Scientist: The target is a DUF4258 domain-containing protein from an Acidobacteriota bacterium: MKIIYPPYVLKRMIERNITVAEVRDTLENGELIEEYKADVPPRYLMLGRQGARPIHVVGEDDLIADETTVVTAYEPDAKRWKAGFRERKR

The starting antibody Fv, with heavy (H:) and light (L:) chains each numbered sequentially, is: VH: EVKLVESGGGLVKPGGSLKLSCAASGFTINEYSMSWVRQTPEKRLEWVVSIFHNGKTAYLDSVKGRFTVSRDNARNILYLQMTSLRSEDTAMYFCARPTYFDGEDPEYTWVWGAGTSVTVSS VL: DVLMTQTPLSLPVSLGDQASISCRSSQTLLDSFGKSYLDWFLQKPGQSPKLLIYKTSNRASGVPDRFSGSGSGTDFTLKISRVEAEDLGVYYCFQADDYPFTFGGGTKLEIK

Co-folded model of the target and the binder:
Amino acid sequence: MKIIYPPYVLKRMIERNITVAEVRDTLENGELIEEYKADVPPRYLMLGRQGARPIHVVGEDDLIADETTVVTAYEPDAKRWKAGFRERKR
Amino acid sequence: EVKLVESGGGLVKPGGSLKLSCAASGFTINEYSMSWVRQTPEKRLEWVVSIFHNGKTAYLDSVKGRFTVSRDNARNILYLQMTSLRSEDTAMYFCARPTYFDGEDPEYTWVWGAGTSVTVSS
Amino acid sequence: DVLMTQTPLSLPVSLGDQASISCRSSQTLLDSFGKSYLDWFLQKPGQSPKLLIYKTSNRASGVPDRFSGSGSGTDFTLKISRVEAEDLGVYYCFQADDYPFTFGGGTKLEIK
Repeated sequence: MKIIYPPYVLKRMIERNITVAEVRDTLENGELIEEYKADVPPRYLMLGRQGARPIHVVGEDDLIADETTVVTAYEPDAKRWKAGFRERKR
Repeated sequence: EVKLVESGGGLVKPGGSLKLSCAASGFTINEYSMSWVRQTPEKRLEWVVSIFHNGKTAYLDSVKGRFTVSRDNARNILYLQMTSLRSEDTAMYFCARPTYFDGEDPEYTWVWGAGTSVTVSS
Repeated sequence: DVLMTQTPLSLPVSLGDQASISCRSSQTLLDSFGKSYLDWFLQKPGQSPKLLIYKTSNRASGVPDRFSGSGSGTDFTLKISRVEAEDLGVYYCFQADDYPFTFGGGTKLEIK
């Protein structure tokens, strides 16, 4: 699987202290927690962890090219997400 | 502040053409999916077309071949070129950004403009 | 095309009442998690639509907790626990599961 990091995403990852290794691990071994079917290509939200640190990665796939593009990566905010960071607070 | 401002509506005869514009501010238009949604005089809402961040498009079947969505990324403007207009195209046309992604925590947010009116009558 | 049928078309209420609006889709609207791509919008007079509820039951930012959404599959409900004057307008359900994306016909919430 080839992972594409647009320049603006790499900049945001540096600002957020999130590494390429953490994003790759999240995409490969993480948990799919949301889908965004209205986007083309469709997008999805993966949950991963580095130790106790939760990481969210939004990705989109090009299945023909066997590529995944990272749309965004961030540490989820406990004010907006329930414990475990799988479900939004509502 | 994220804002969308439509213009270019008006009165046109059947078979005529109009080009609608949507000026976007507070975000970069080509990083998001953008849509045109119209509201008929009967207050029905219809999704018309989307252009996705990768430039692909999806159209309502009844406008396919007559309407063309495009964007000028340098000026941050979304367009809707309408041709072969029919009376049933009479509506308020809204520009919208329906995506979650504001570059941070994804949130399902719709931003709508105030709309521009198109009347097709003889 | 996915047909979205709203009932009632007009819903007269007194302030403080509970209101309930129904939306039915002509096909199942489910993702991999059993969640439905069903949104609710409010259009107040003279304004553009505003998102209230997304994916069946999630309130959009700034939406009061007196609004709640429920349902799954083909049958969906929006409830307002205590109607206030600012809640008046036309409510639309909307599916973003399958192209073309489609809206319900609208429900006008008005004071009787």

Colleague: All structures here are modelled, so every effect on binding is a prediction, not a measurement.

Scientist: The first trial is L:Leu30Gly/L:Asp31His/L:Tyr37Leu, in CDR-L1. L:Leu30 grazes target Lys37, L:Asp31 sits near the like-charged Glu35, and L:Tyr37 rests against both, hydrogen-bonding to the Glu35 backbone. What happens?

Colleague: Predicted affinity decreases sharply from the start, and no reliable pose emerges. Losing the tyrosine's ring and hydroxyl may outweigh any relief of charge repulsion.

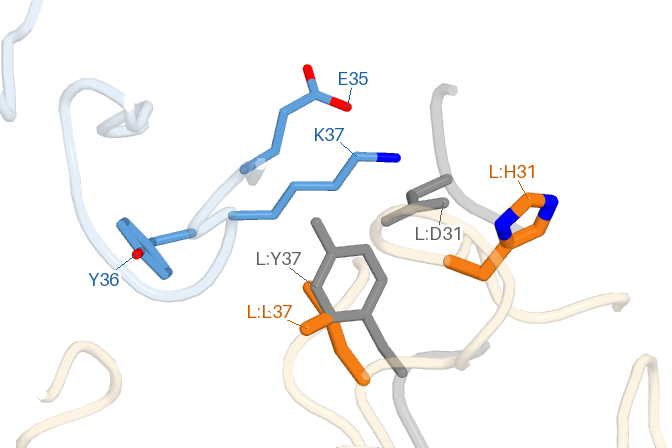
L:Tyr37Leu and L:Asp31His, old side chains gray and new orange, with target Glu35, Tyr36 and Lys37 in blue. Each close-up shows one of several predicted models, with close polar atoms joined by dashes; some don't hold up in repeat predictions, and the text doesn't count them.

Scientist: What about H:Tyr100Arg/H:Gly103Asn/L:Phe33Tyr? In CDR-H3, H:Tyr100 brushes target Tyr36, and H:Gly103 brushes Arg16 and Thr72. L:Phe33 lies along the target strand from Leu32 to Glu35.

Colleague: It is far inferior to the start by the score. Without a dependable pose, contacts cannot explain why.

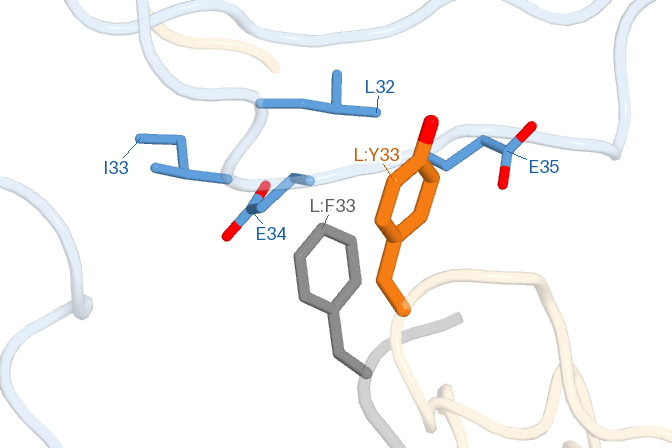
L:Phe33Tyr beside target Leu32 through Glu35.

Scientist: And H:His53Ala/L:Asp31Tyr/L:Phe33Ile? Both light-chain positions face that same strand, while H:His53 in CDR-H2 hydrogen-bonds to target Glu60.

Colleague: The calculation strongly disfavors it. The pose is uncertain, though alanine's inability to keep the Glu60 bond may contribute.

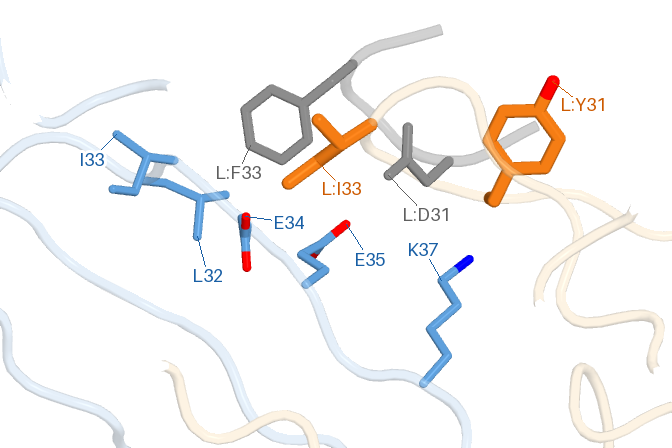
L:Phe33Ile and L:Asp31Tyr with target Leu32 through Glu35 and Lys37.

Scientist: H:Tyr100Arg/L:Leu30Ile/L:Asp31Phe changes the residues near target Tyr36, Lys37 and Glu35, respectively. How does it fare?

Colleague: It is predicted to be very damaging, so the start remains the running best. No trustworthy pose is available to suggest a cause.

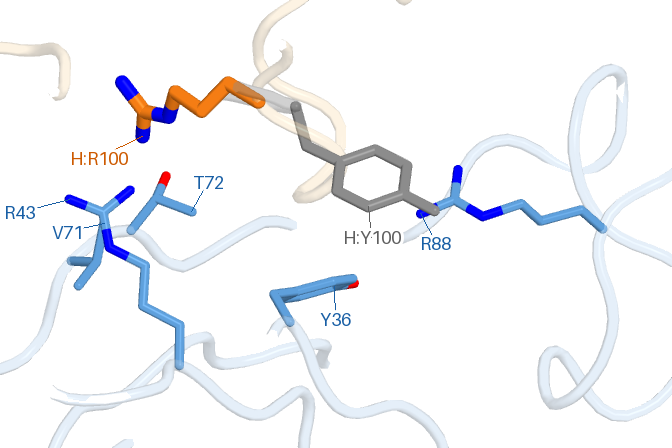
H:Tyr100Arg with target Tyr36, Arg43 and Arg88.

Scientist: Next is H:Gly103Ile/H:Pro106Phe/L:Ala96Leu. The glycine makes little contact, the proline meets target Tyr74 and bonds through its backbone to Arg88, and the CDR-L3 alanine just reaches target Ala38.

Colleague: The modelled interaction gets stronger, making this the running best. H:Ile103 reaches target Tyr8, H:Phe106 lies against Tyr74 and Arg80, and L:Leu96 covers Ala38. L:Asp97 also gains a backbone hydrogen bond to target Lys37. Larger hydrophobic side chains probably fill spare room, though none can be credited individually.

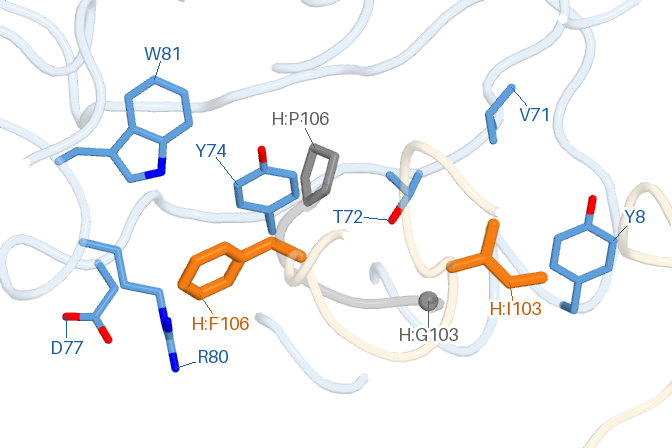
H:Pro106Phe and H:Gly103Ile with target Tyr8, Thr72, Tyr74 and Arg80.

Scientist: What does L:Phe33Leu do alone, replacing the ring along target Leu32 to Glu35?

Colleague: Predicted affinity increases, and the substitution is carried forward. Leucine keeps target Leu32, Ile33 and Glu34 but lets go of Glu35, while L:Asn58 picks up target Arg88. A smaller, flexible hydrophobe may fit this strand more comfortably. Isoleucine appeared only with other substitutions, so the two cannot be compared directly.

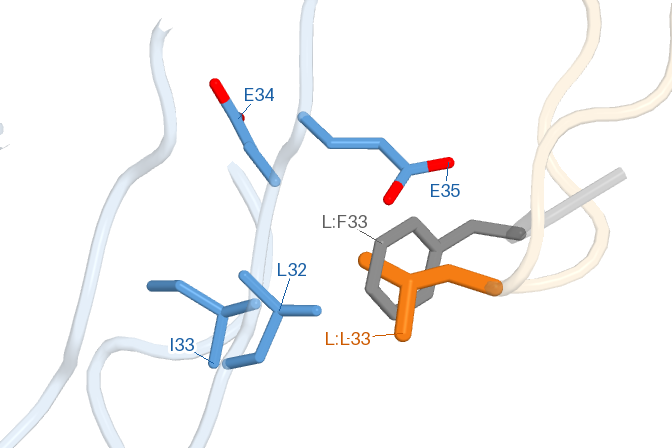
L:Phe33Leu beside target Leu32 through Glu35.

Scientist: Consider H:Phe52Ile/H:Tyr108Ser/L:Asp97Gln. H:Phe52 touches target Val40. H:Tyr108 hydrogen-bonds to target Glu34 and Tyr36 and leans on Arg88, and L:Asp97 forms a salt bridge with target Lys37.

Colleague: This is far inferior to the running best by the score, and no convincing pose results. Removing two rings and a charge together may strip away too much support.

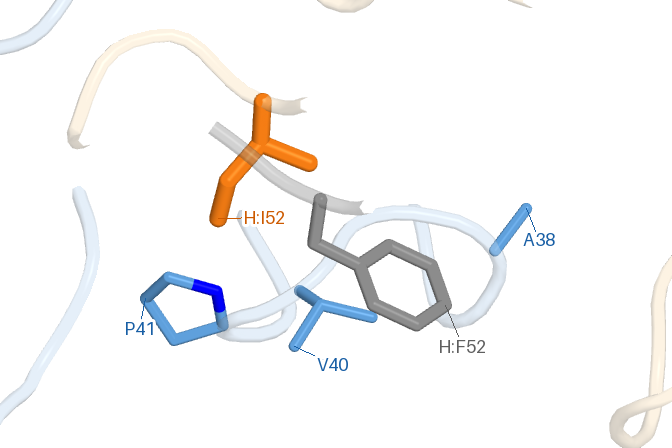
H:Phe52Ile with target Ala38, Val40 and Pro41.

Scientist: And H:Phe52Leu/H:Phe106Tyr/L:Tyr54Trp? H:Phe52 meets target Val40, H:Phe106 meets Tyr74 and Arg80, and framework residue L:Tyr54 touches and hydrogen-bonds to target Arg88.

Colleague: The modelled interaction gets much weaker. H:Leu52 keeps Val40, and L:Trp54 keeps Arg88 without the hydrogen bond. H:Tyr106 retains Tyr74 but trades Arg80 for target Tyr36, Val58 and a hydrogen bond to Asp39. H:Tyr108 loses its packing against Tyr36, as does L:Asp97 against Lys37. The added hydroxyl may draw CDR-H3 into a poorer arrangement.

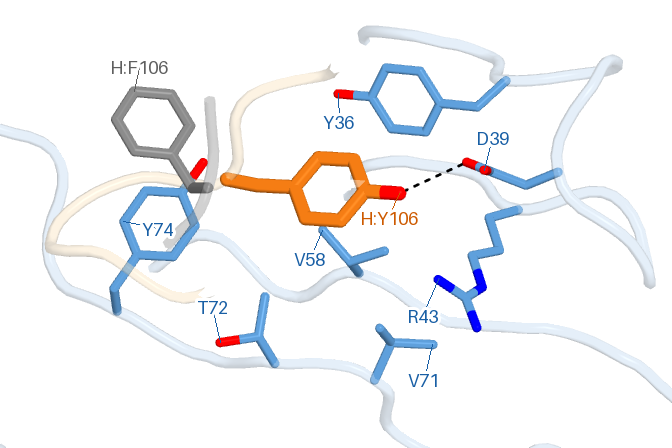
H:Phe106Tyr with target Tyr36, Asp39, Val58 and Tyr74.

Scientist: How about H:Asp105Thr/L:Tyr54Trp/L:Asp97Asn? H:Asp105 now only skims target Arg80, while L:Tyr54 bonds to Arg88 and L:Asp97 pairs with Lys37.

Colleague: It is favored by the calculation and becomes the running best. H:Thr105 makes a backbone hydrogen bond to Arg80, L:Trp54 lies against Arg88, and L:Asn97 touches and hydrogen-bonds to Lys37. H:Phe101 gains target Tyr74, although some packing elsewhere against target Tyr36 and Arg88 goes. Neutral polar groups apparently suffice at these basic residues, and a broad indole can suit arginine, but the contributions are inseparable.

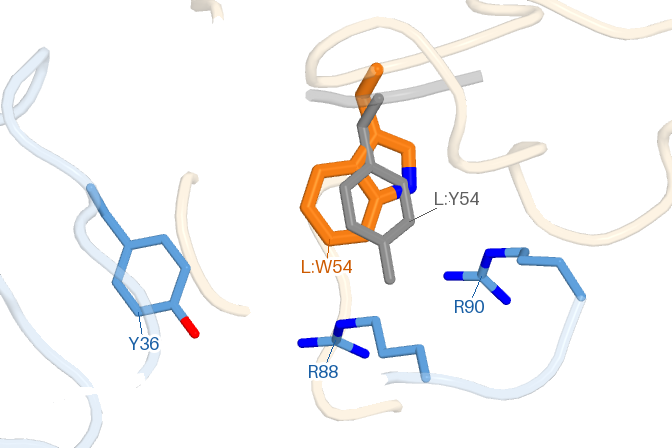
L:Tyr54Trp with target Tyr36, Arg88 and Arg90.

Scientist: Take H:Thr105Asp/L:Tyr37Trp/L:Ser57Thr. H:Thr105 has that Arg80 bond, L:Tyr37 bonds to the backbones of target Glu35 and Lys37, and L:Ser57 in CDR-L2 hardly reaches target Arg90.

Colleague: Predicted affinity decreases. H:Asp105 forms a salt bridge with Arg80 but approaches the like-charged target Asp77, and L:Thr57 stays peripheral. L:Trp37 meets target Tyr36 and loses the backbone bonds, while H:Phe101 trades target Tyr36, Thr72 and Tyr74 for Val71. These losses plausibly outweigh the bridge.

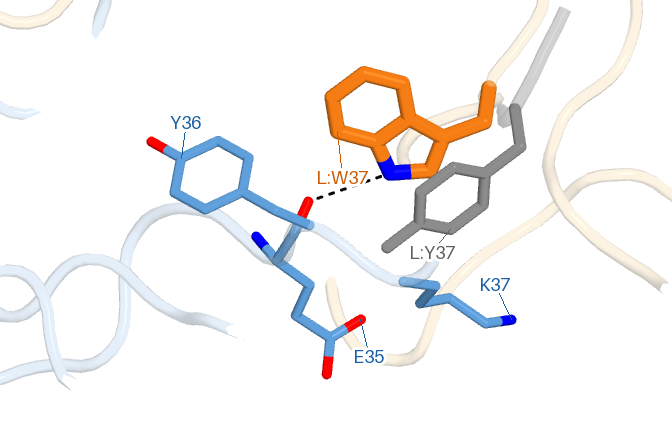
L:Tyr37Trp with target Glu35, Tyr36 and Lys37.

Scientist: What of H:Tyr100Pro/H:Phe106Leu/L:Leu96Pro? H:Tyr100 now contacts target Ala38 and Asp39, H:Phe106 meets Tyr74 and bonds through its backbone to Arg88, and L:Leu96 covers Ala38.

Colleague: The calculation heavily disfavors it. H:Pro100 touches target Tyr36 instead, H:Leu106 keeps Tyr74 without the Arg88 bond, and L:Pro96 scarcely reaches Ala38. The prolines may distort the binder loops and uncover the target loop.

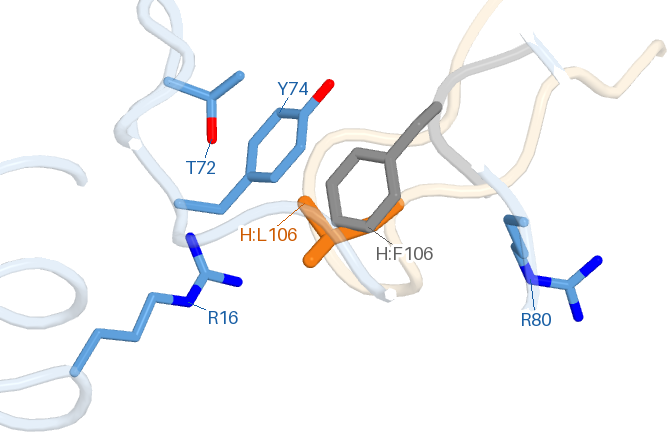
H:Phe106Leu with target Thr72, Tyr74 and Arg80.

Scientist: H:Thr105Asp/L:Tyr37Ile/L:Ser57Asp revisits the residues facing target Arg80, the Glu35 and Lys37 backbones, and Arg90. What follows?

Colleague: A large decrease in predicted affinity. L:Asp57 gains a salt bridge to Arg90, but H:Asp105 only grazes Arg80, and L:Ile37 touches Lys37 without hydrogen bonds. H:Ser33 and H:Tyr100 also lose contacts with target Asp39. An outlying charge pair seems unable to replace the tyrosine's hold on the backbone.

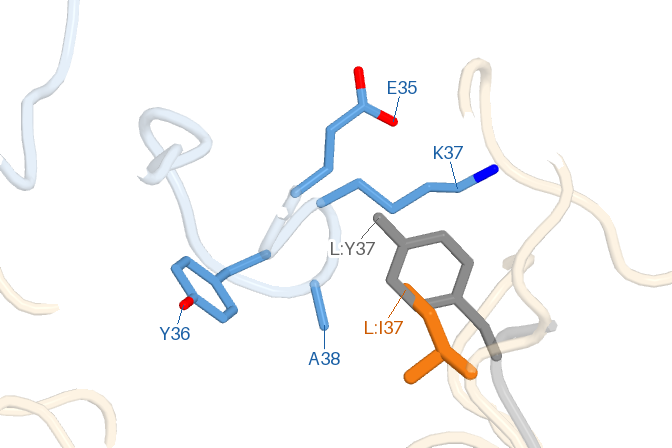
L:Tyr37Ile with target Glu35 through Ala38.

Scientist: And H:Phe52Tyr alone, where the CDR-H2 ring rests on target Asp39 and Val40?

Colleague: It is predicted to be damaging. Tyrosine keeps only Val40. H:Phe101 loses target Thr72 and Tyr74, and H:Ile103 loses Thr72, suggesting that accommodating the hydroxyl shifts CDR-H3 too.

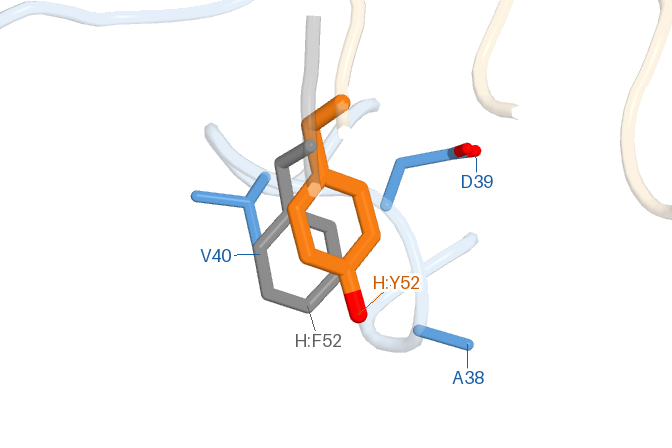
H:Phe52Tyr with target Ala38, Asp39 and Val40.

Scientist: Next is H:Asn54Trp/L:Arg59Glu/L:Tyr99Asp. H:Asn54 touches target Pro41, L:Arg59 brushes Arg90, and L:Tyr99 hydrogen-bonds to the Ala38 backbone.

Colleague: By the score, it is far inferior. H:Trp54 still meets Pro41 and L:Glu59 remains marginal, but L:Asp99 has no stable contact. H:Ser33, H:Phe52 and H:Tyr100 all lose contacts with target Asp39. Aspartate is probably too short to reach the backbone and poorly matched to the nearby acid.

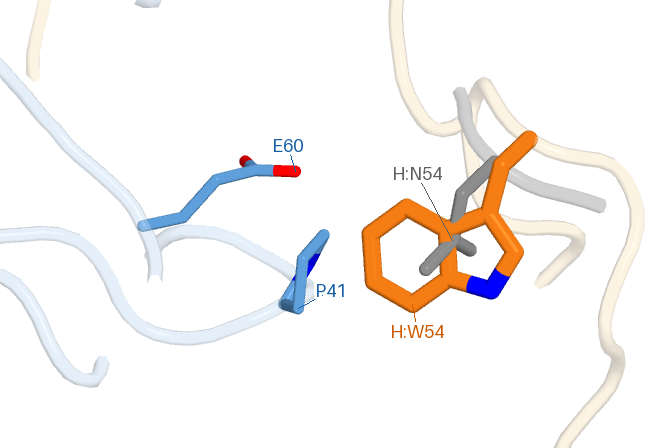
H:Asn54Trp with target Pro41 and Glu60, the old binder overlaid on the new pose.

Scientist: What about H:Glu107Trp, at a CDR-H3 residue salt-bridged to target Arg80?

Colleague: The modelled interaction gets far weaker. Tryptophan lies against Arg80 but cannot pair with its charge. H:Thr105 loses its Arg80 bond, H:Phe52 loses target Asp39, and H:Phe101 loses Tyr74. The salt bridge likely helps position the whole loop.

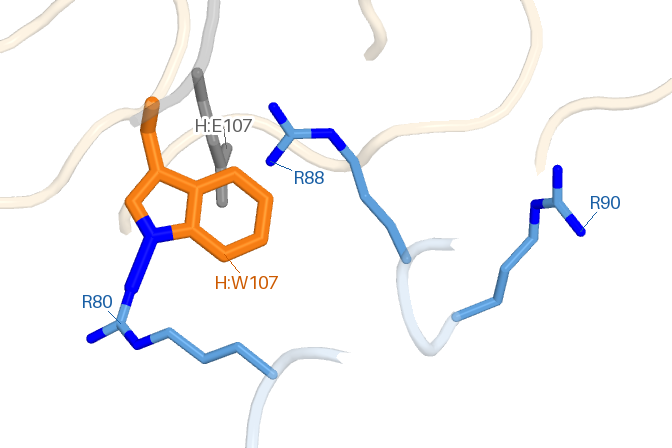
H:Glu107Trp with target Arg80, Arg88 and Arg90.

Scientist: And H:Phe101Tyr/L:Leu33Tyr/L:Leu96Arg? H:Phe101 sits among target Tyr36, Val58, Thr72 and Tyr74. L:Leu33 covers target Leu32 to Glu34, and L:Leu96 covers Ala38.

Colleague: That is predicted to be highly damaging, with no reliable pose. Polar or charged groups may fit these packing sites badly.

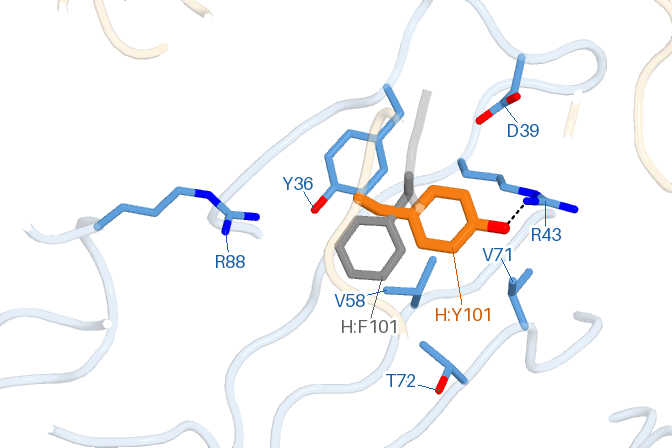
H:Phe101Tyr with target Tyr36, Val58 and Thr72.

Scientist: How does H:Phe106Pro/L:Leu33Tyr/L:Asn97Ala fare? H:Phe106 engages target Tyr74 and Arg88, L:Leu33 covers the same strand, and L:Asn97 bonds to target Lys37.

Colleague: Predicted affinity decreases greatly. H:Pro106 keeps both partners, L:Tyr33 adds hydrogen bonds to the target Glu34 and Glu35 backbones, and L:Ala97 holds Lys37 only by a backbone bond. H:Tyr100, H:Phe101 and H:Ile103 lose target Asp39, Tyr74 and Thr72, respectively. The extra hydrogen bonds apparently cannot repay the lost packing.

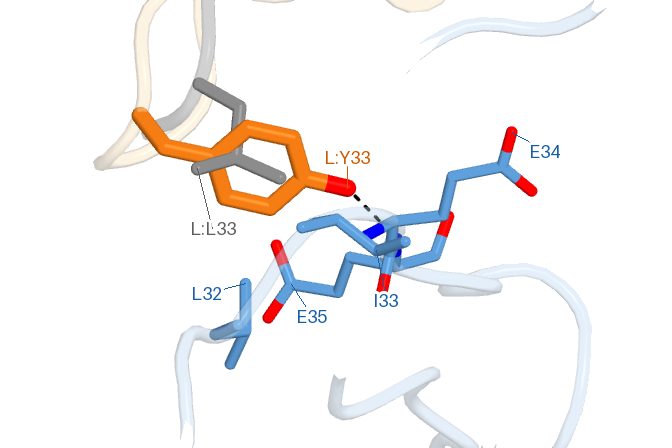
L:Leu33Tyr beside target Leu32 through Glu35.

Scientist: Which design is best overall?

Colleague: The one carrying H:Gly103Ile/H:Asp105Thr/H:Pro106Phe/L:Phe33Leu/L:Tyr54Trp/L:Ala96Leu/L:Asp97Asn. It is far superior to the start by the score, with moderate confidence in its modelled interface: VH: EVKLVESGGGLVKPGGSLKLSCAASGFTINEYSMSWVRQTPEKRLEWVVSIFHNGKTAYLDSVKGRFTVSRDNARNILYLQMTSLRSEDTAMYFCARPTYFDIETFEYTWVWGAGTSVTVSS VL: DVLMTQTPLSLPVSLGDQASISCRSSQTLLDSLGKSYLDWFLQKPGQSPKLLIWKTSNRASGVPDRFSGSGSGTDFTLKISRVEAEDLGVYYCFQLNDYPFTFGGGTKLEIK

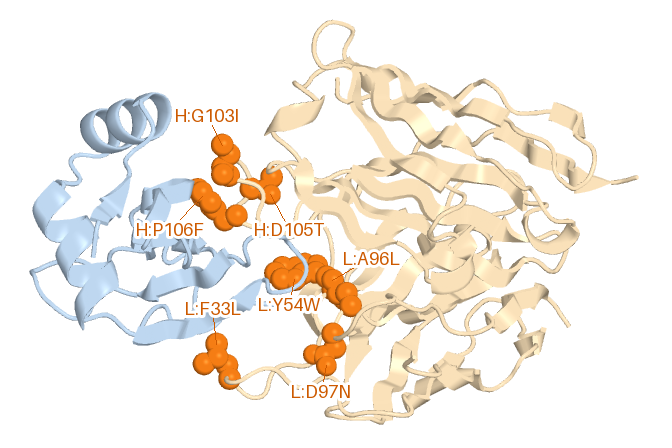
The final complex, target pale blue and binder pale orange, with side chains that differ from the start as orange spheres.

Scientist: What does this target want from a binder?

Colleague: The predictions favor hydrophobic CDR-H3 side chains, H:Phe101, H:Ile103 and H:Phe106, over target Tyr8, Tyr36, Val58, Thr72 and Tyr74. They favor H:Glu107 and H:Thr105 at target Arg80, and L:Trp54 at Arg88. Along target Leu32 to Val40, they favor leucines at L:33 and L:96, rings at H:52 and H:100, a polar L:Asn97, and tyrosines at L:37 and L:99 that reach the target backbone.

Single substitutions give the clearest guidance: leucine over phenylalanine at L:33, phenylalanine over tyrosine at H:52, and glutamate over tryptophan at H:107. The rest comes from combinations, which argue more tentatively against adding hydroxyls or charges at hydrophobic sites, putting prolines in the contacting loops, or giving up backbone hydrogen bonds for a peripheral salt bridge.